# Shaping a minibinder for a GntR family transcriptional regulator

The target is a GntR family transcriptional regulator from a Cloacimonadota bacterium, possibly just one domain of the protein. The binding site combines a helical surface with neighboring strands and the loop that joins them. The binder is a helical miniprotein of 75 residues.

Target sequence: MKFNDNIPIYLQIKEEIENAIITSSLKEEEAIPSIRTLAQQYRLNPQTVSNAISELLNQGVLFKKRGIGMFVEKGAQTRLTKAKRKKFLEIDLQACIEKSKSLGLTKTELIKTIEANYPVGGE

Starting binder: SELEAIIDALERASTPEEMAEALRRLRRYVRRHGNGERVLGILDMVVVKKPELLDDPEVQAIYDEAFEAAEREAQ

The two are predicted to dock like this:
Amino acid sequence: MKFNDNIPIYLQIKEEIENAIITSSLKEEEAIPSIRTLAQQYRLNPQTVSNAISELLNQGVLFKKRGIGMFVEKGAQTRLTKAKRKKFLEIDLQACIEKSKSLGLTKTELIKTIEANYPVGGE
Amino acid sequence: SELEAIIDALERASTPEEMAEALRRLRRYVRRHGNGERVLGILDMVVVKKPELLDDPEVQAIYDEAFEAAEREAQ
Repeated sequence: MKFNDNIPIYLQIKEEIENAIITSSLKEEEAIPSIRTLAQQYRLNPQTVSNAISELLNQGVLFKKRGIGMFVEKGAQTRLTKAKRKKFLEIDLQACIEKSKSLGLTKTELIKTIEANYPVGGE
Repeated sequence: SELEAIIDALERASTPEEMAEALRRLRRYVRRHGNGERVLGILDMVVVKKPELLDDPEVQAIYDEAFEAAEREAQ
């Protein structure tokens, strides 16, 4: 039987695991929880979790230890952070800039707002 | 060891019958010895390679029994 495999749900669990690695809730070279445990934590069917883990293995974010389980690859935190920074700059920030231009905001006004929101030490 | 032989059998299984026998051996192992966390990890490795096995009632039962064993062993 094939589960209702919704790409957003499958990608949601993949992103949750990635975020746990980025925030060090899952540490590099640590075992991840079992498929059963993750499925219960996120209230998802195990097939969706297995698909997310398979993709993370293919991307080199996770690695296998034979007869033991899946582990977070060394350097995964840095690589994932780099990828998310790239996506933010190229997609999310670009969308905000286009909206700002349509509202008539100037480059100077945007820079001023950015500067005002960065804390002491960034000035 | 008995567990290493079971892991080898799971990896070598090339027919559904061979896989079913290896899974039955794994199920008997967890019933006799517990070691639930290790059995969960072994099953995860098998399932990632052959995801259709998640629909197999025997695989589902081994997951349940290994999870229960791991819960008891963690206390």

All structures and binding effects described here come from computation, with no measurement behind them. Each mutant is made from, and compared with, the current lead, meaning the best design up to that point.

In the starting model, binder helix 1 offers D8 and E11 to the target's R66. Helix 3 runs from target S34 and I35 to the loop around G67, helix 4 rests against target P46 and Q47, and helix 5 meets target R36.

## The R36 edge and the central helix

What does Y63M+D64I do in binder helix 5? It is predicted to impair binding severely. Y63 lay against target R36 while D64 formed a salt bridge with it, and the mutant cannot be placed on the target with confidence. Isoleucine cannot pair with arginine's positive charge, which may be the problem, but the two changes cannot be judged separately.

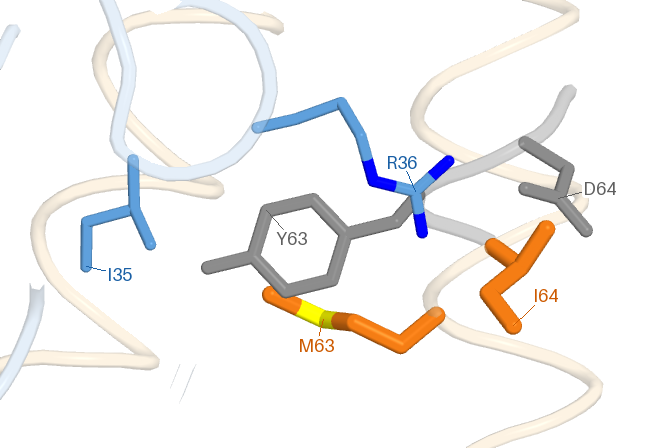
Y63M+D64I is laid onto the earlier design's pose near target I35 and R36, with old side chains in gray, new ones in orange and target residues in blue. Throughout, dashed lines are the polar contacts of just the one model drawn; the text follows the consensus of the predictions, so the two can differ.

How does R38Q+V48A, in helix 3, compare with the starting design? It scores far below it and has no reliable pose. R38 touched target G67 and hydrogen-bonded to its backbone, while V48 only grazed a largely nonpolar patch including target I35, I53, L57 and M70. Glutamine has less reach than arginine and alanine fills less space than valine, so either could be responsible.

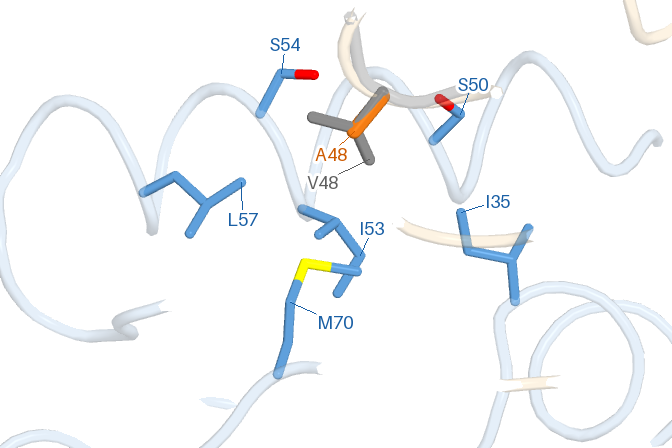
V48A is shown beside target I35, I53, L57 and M70.

What happens with L54F in helix 4? The change is computed to be strongly unfavorable. Leucine sat against target P46 and Q47, whereas the phenylalanine mutant has no dependable placement. A rigid ring may fit this helical surface less well than a smaller, branched side chain.

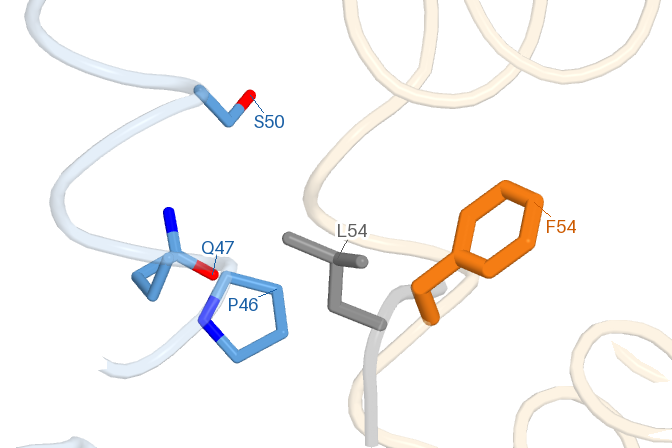
L54F is overlaid on the earlier design's pose next to target P46, Q47 and S50.

And Y63L, with no other change? It is predicted to improve binding, and it becomes the current lead. Tyrosine pressed against target R36, but leucine hardly reaches it, so added contact cannot explain the gain. Leucine may suit the binder's helix better or leave R36 more room.

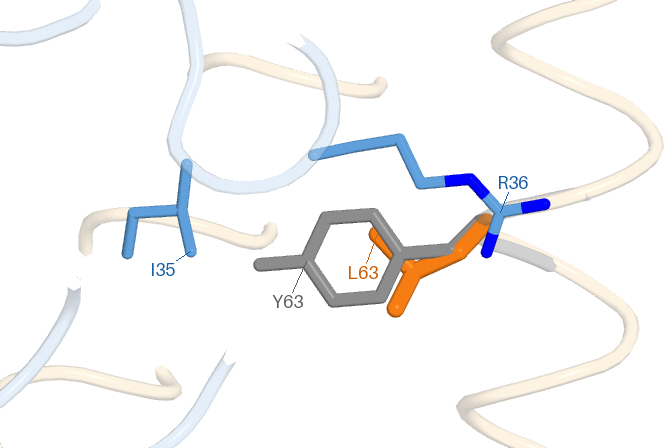
Y63L is shown with target I35 and R36.

One turn along helix 5, what is the effect of F67D? It is predicted to destabilize the complex. Phenylalanine covered target R36, T37 and Q40, and aspartate trades that for a salt bridge with R36. Hydrogen bonds appear from binder D55 to target Q47 and from the L63 backbone to R36, while binder R38 and L40 lose their packing against target I68 and S34. The new polar contacts, which compete with water, apparently do not repay the lost packing.

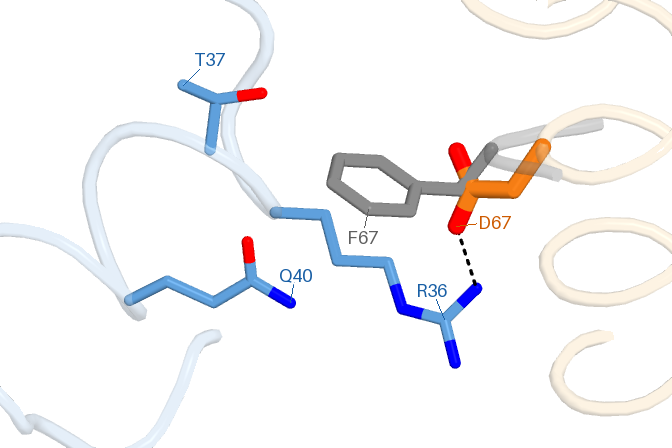
F67D is shown among target R36, T37 and Q40.

## Helices 3 and 4 across the site

How does K50H+L54F fare? The pair scores below the current lead. Binder position 50 lies in a loop and has no lasting target contact as lysine or histidine. F54 keeps leucine's contacts with target P46 and Q47 and adds I35 and S50, so touching more residues does not guarantee a better predicted fit.

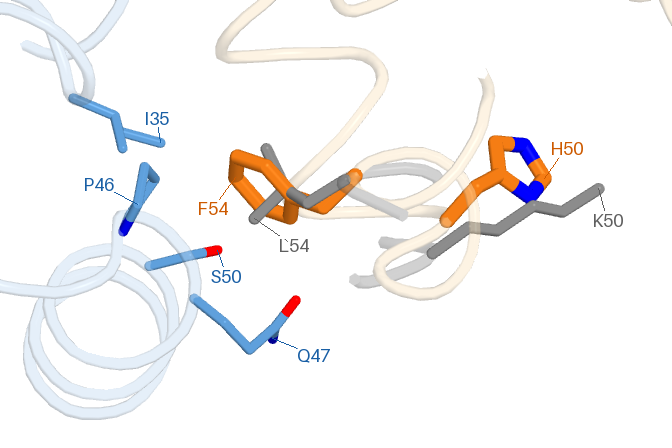
The K50H+L54F mutant is shown near target I35, P46, Q47 and S50.

What follows from D44M in the middle of helix 3? Predicted binding is badly impaired. D44 nestled against target S34 and I35 and hydrogen-bonded to the I35 backbone, but with methionine the model finds no convincing arrangement. I35 begins a target helix, where exposed backbone NH groups generally welcome a carboxylate, and methionine is a poor substitute for one.

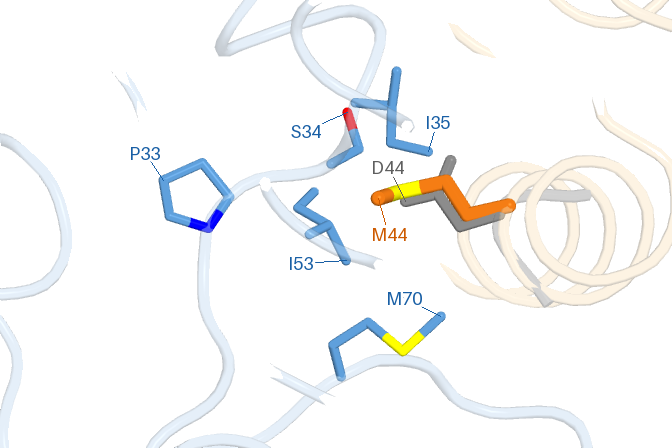
D44M is superimposed on the earlier design's pose, with target S34, I35 and M70 nearby.

Next door, what does M45I do? It is computed to be unfavorable. Methionine touched target K64, G69 and M70, and isoleucine keeps only K64 and G69. Binder V47 gains contact with target I35 and E71 forms a salt bridge with R36, but binder L40 leaves target S34 and L54 leaves P46 and Q47. In this lead, the shorter, branched side chain seems to shift how the binder sits.

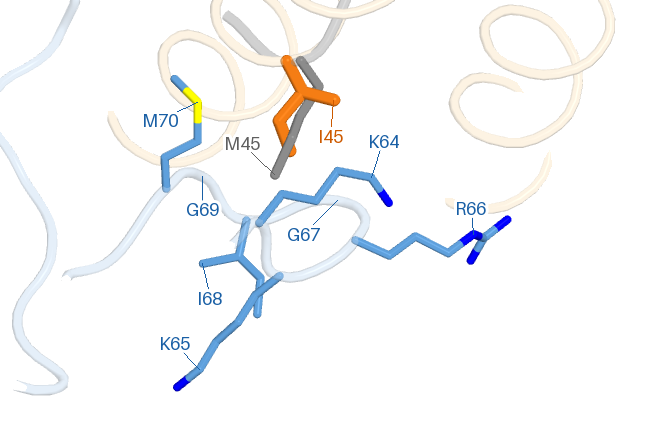
M45I is shown along the target segment from K64 to M70.

Where does R38N+L63I stand? Far below the current lead is where it scores, and its pose is uncertain. R38 hydrogen-bonded to the target G67 backbone and lay against I68, while L63 only brushed R36. Asparagine may be too short to reach the loop, and isoleucine is less suited to a helix than leucine. Neither change is isolated here.

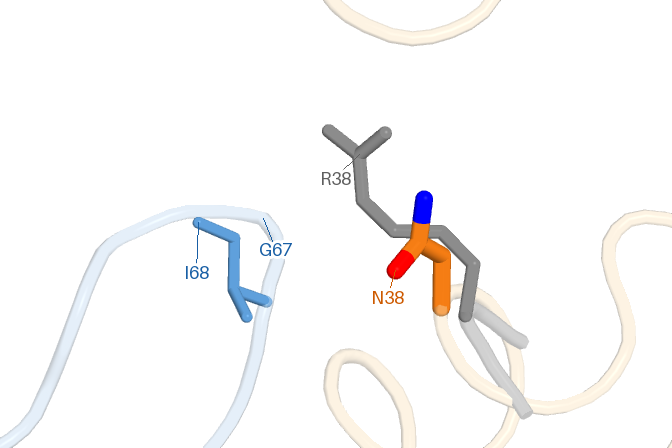
R38N is shown by target G67 and I68.

What does L54F do alone, in the lead carrying L63? It is predicted to destabilize the complex greatly. A trustworthy pose is again missing where leucine had rested on target P46 and Q47. The same change cost less alongside K50H, a hint that H50 helps indirectly.

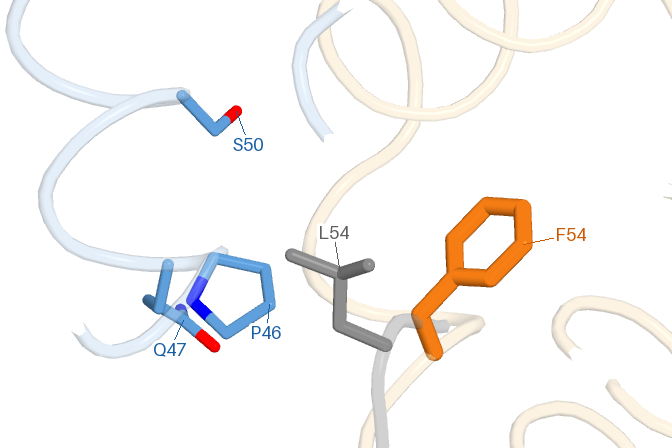
L54F is placed on the earlier design's pose beside target P46, Q47 and S50.

What comes of V48I+K50H? The pair is predicted to stabilize the complex and is carried forward as the current lead. V48 was in close contact only with target M70, whereas I48 also reaches I35, I53 and L57. Position 50 still stays off the target, and binder R38 loses its packing on I68. Better filling of the hydrophobic patch by one extra carbon is a plausible cause, though H50 may share the credit.

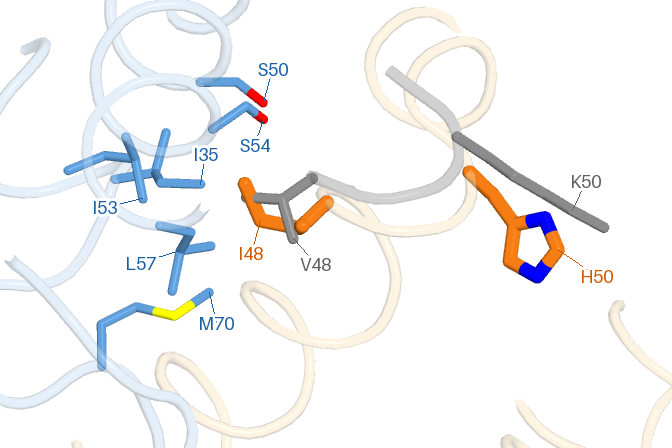
The V48I+K50H mutant is shown at the patch formed by target I35, I53, L57 and M70.

With I48 and H50 in place, how does L54F behave? It scores far below the new lead. The ring contacts target I35 and S50 in addition to leucine's P46 and Q47, and binder R38 regains I68. These contacts do not explain the drop, although an awkward fit for the ring would agree with every mutant containing F54.

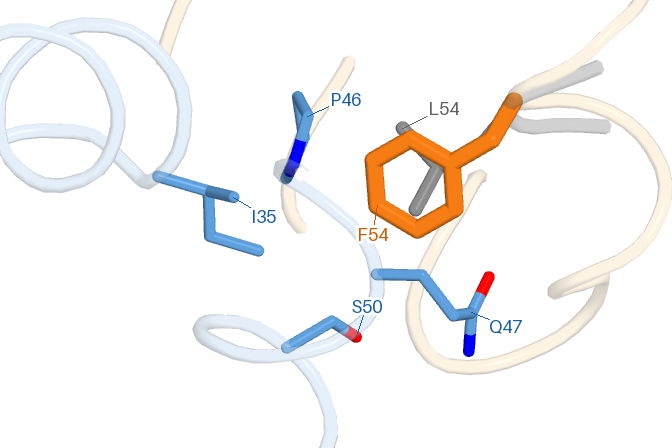
L54F is shown against target I35, P46, Q47 and S50.

## Around the rim

What is the effect of Q60A in helix 5? It is computed to be highly unfavorable. Q60 had no steady contact with the target, yet the alanine mutant cannot be positioned reliably. The contacts offer no explanation, though the glutamine might support the binder's own structure.

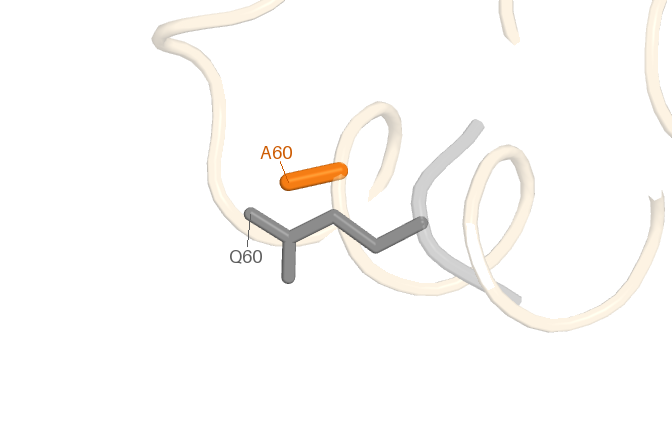
Q60A is shown with no target residue close enough to draw.

How does V47L in helix 3 turn out? It is predicted to impair binding. Valine and leucine both just skim target I35 and S50, so the larger side chain gains no real packing. The contacts leave the reason for the loss unclear.

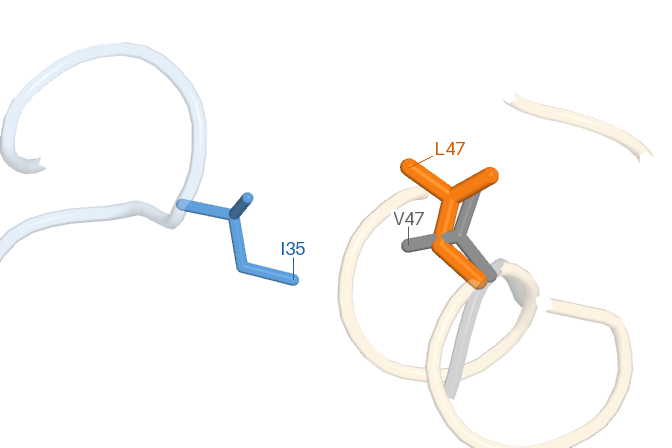
V47L is shown near target I35.

What about A5E in helix 1? It scores about level with the current lead and is not kept. Neither side chain engages the target consistently, so the added charge presumably just faces water.

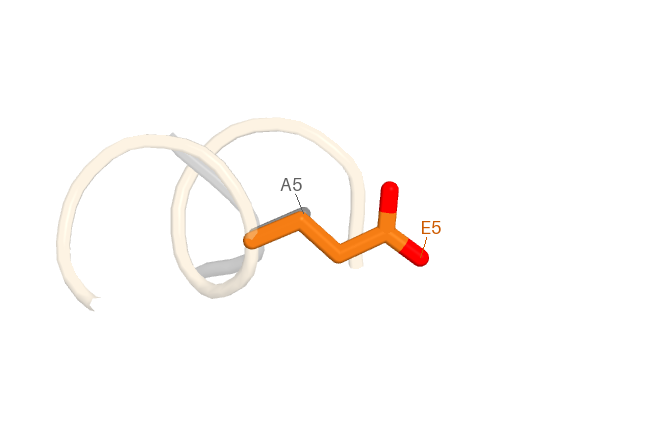
A5E is shown with no target residue within drawing range.

What does the charge reversal K49D do at the end of helix 3? Predicted binding is essentially unchanged, and the lead stays as it is. Lysine had no persistent target contact, while aspartate forms a salt bridge with target K64. The cost of pulling both charges partly out of water may cancel their attraction.

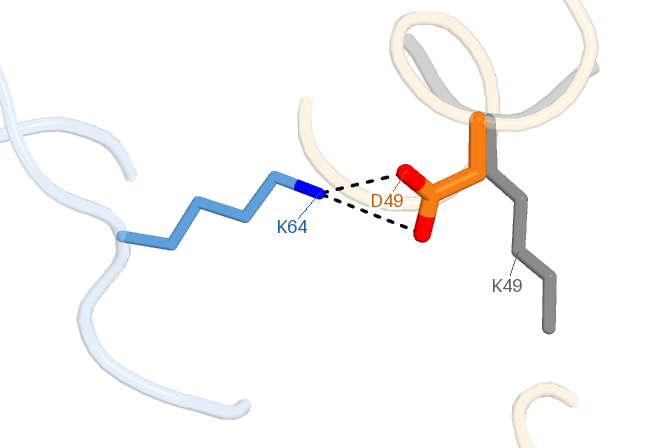
K49D is shown with target K64.

## The middle of helix 3

How does D44W compare with the current lead? It is predicted to destabilize the complex severely. Aspartate fitted against target S34 and I35 and bonded to the I35 backbone, and the tryptophan mutant has no credible pose. The large ring removes the carboxylate and probably crowds the site as well.

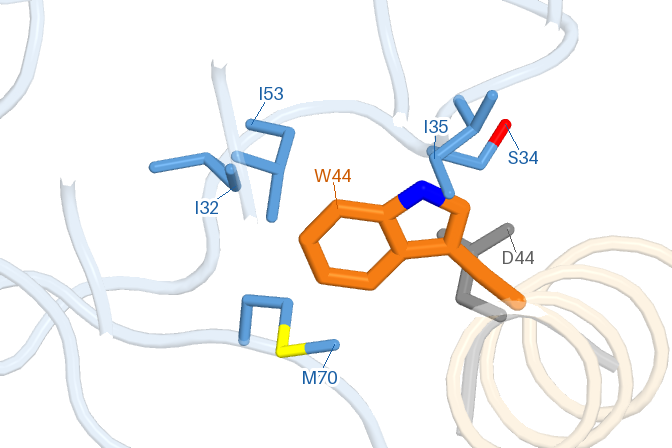
D44W is laid onto the earlier design's pose among target I32, S34, I35, I53 and M70.

What does M45I do in a lead that contains I48 and H50? Here it is computed to be favorable, and it becomes the current lead. Isoleucine keeps methionine's contacts with target G69 and M70 and exchanges K64 for R66, while binder R38 recovers its packing on I68. The same change was unfavorable before V48I+K50H, so its effect depends on that background. I48, one turn away and also touching M70, may help seat it.

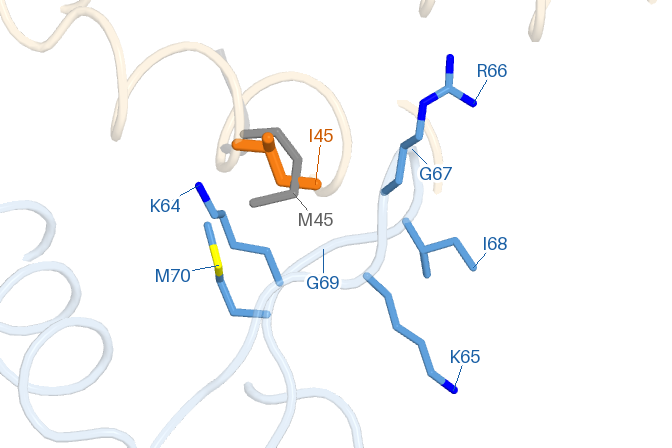
M45I is shown beside target K64, R66, G69 and M70.

What happens with D44N? The mutant scores far below the current lead. Asparagine keeps the hydrogen bond to the target I35 backbone and the contact with S34, adds a bond to the P33 backbone, and packs on M70 instead of I35. Binder V47 gains contact with target I35 and Q60 hydrogen-bonds to R36, but binder I45, I48 and F67 lose target M70, S54 and R36, respectively. Since even a residue of similar size does so poorly, the charged carboxylate itself seems to matter.

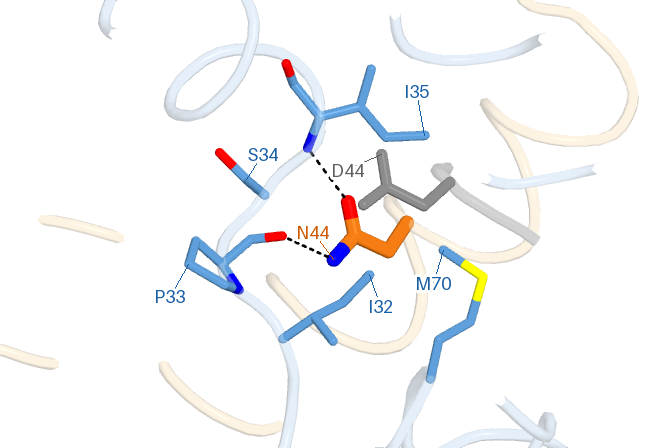
D44N is shown with target P33, S34, I35 and M70.

## What this target asks of a binder

The best design overall carries M45I+V48I+K50H+Y63L. It scores far above the starting binder, and its interface is predicted with confidence.

Final binder: SELEAIIDALERASTPEEMAEALRRLRRYVRRHGNGERVLGILDIVVIKHPELLDDPEVQAILDEAFEAAEREAQ

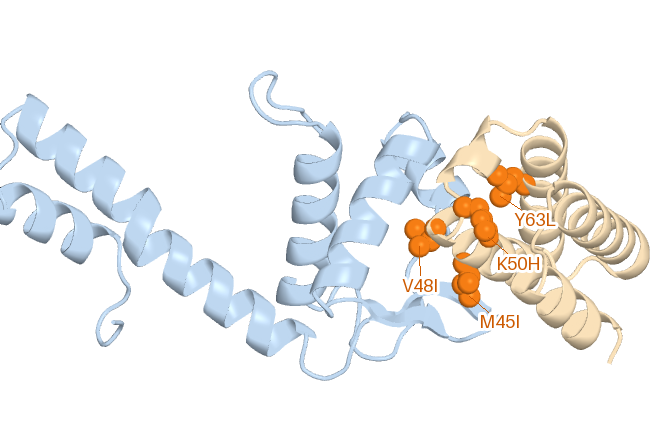
The final complex shows the target in pale blue and the binder in pale orange, with orange spheres marking side chains that differ from the start.

The predictions favor a central helix that combines a precise polar anchor with compact hydrophobic side chains. Binder position 44 calls for aspartate against the target I35 backbone, since methionine, tryptophan and asparagine all score far lower. I48 fills the patch around target I35, I53, L57 and M70. Isoleucine at position 45 suits the neighboring strand and loop, but was favored only with I48 and H50 present.

Around this center, the favored design keeps leucine at position 54 against target P46 and Q47, the F67 ring over target R36, T37 and Q40, and leucine in place of tyrosine at position 63. Binder R38 bonds to the target G67 backbone and D64 pairs with target R36, although both were changed only in double mutants. Binder D8 and E11 pair with target R66 and were never varied.

The predictions argue against phenylalanine at binder position 54, leucine at 47 and alanine at 60, even though Q60 makes no steady target contact. They also give no reason to chase extra salt bridges: the one at position 49 brings no gain, and the one at 67 comes with lost packing and weaker predicted binding.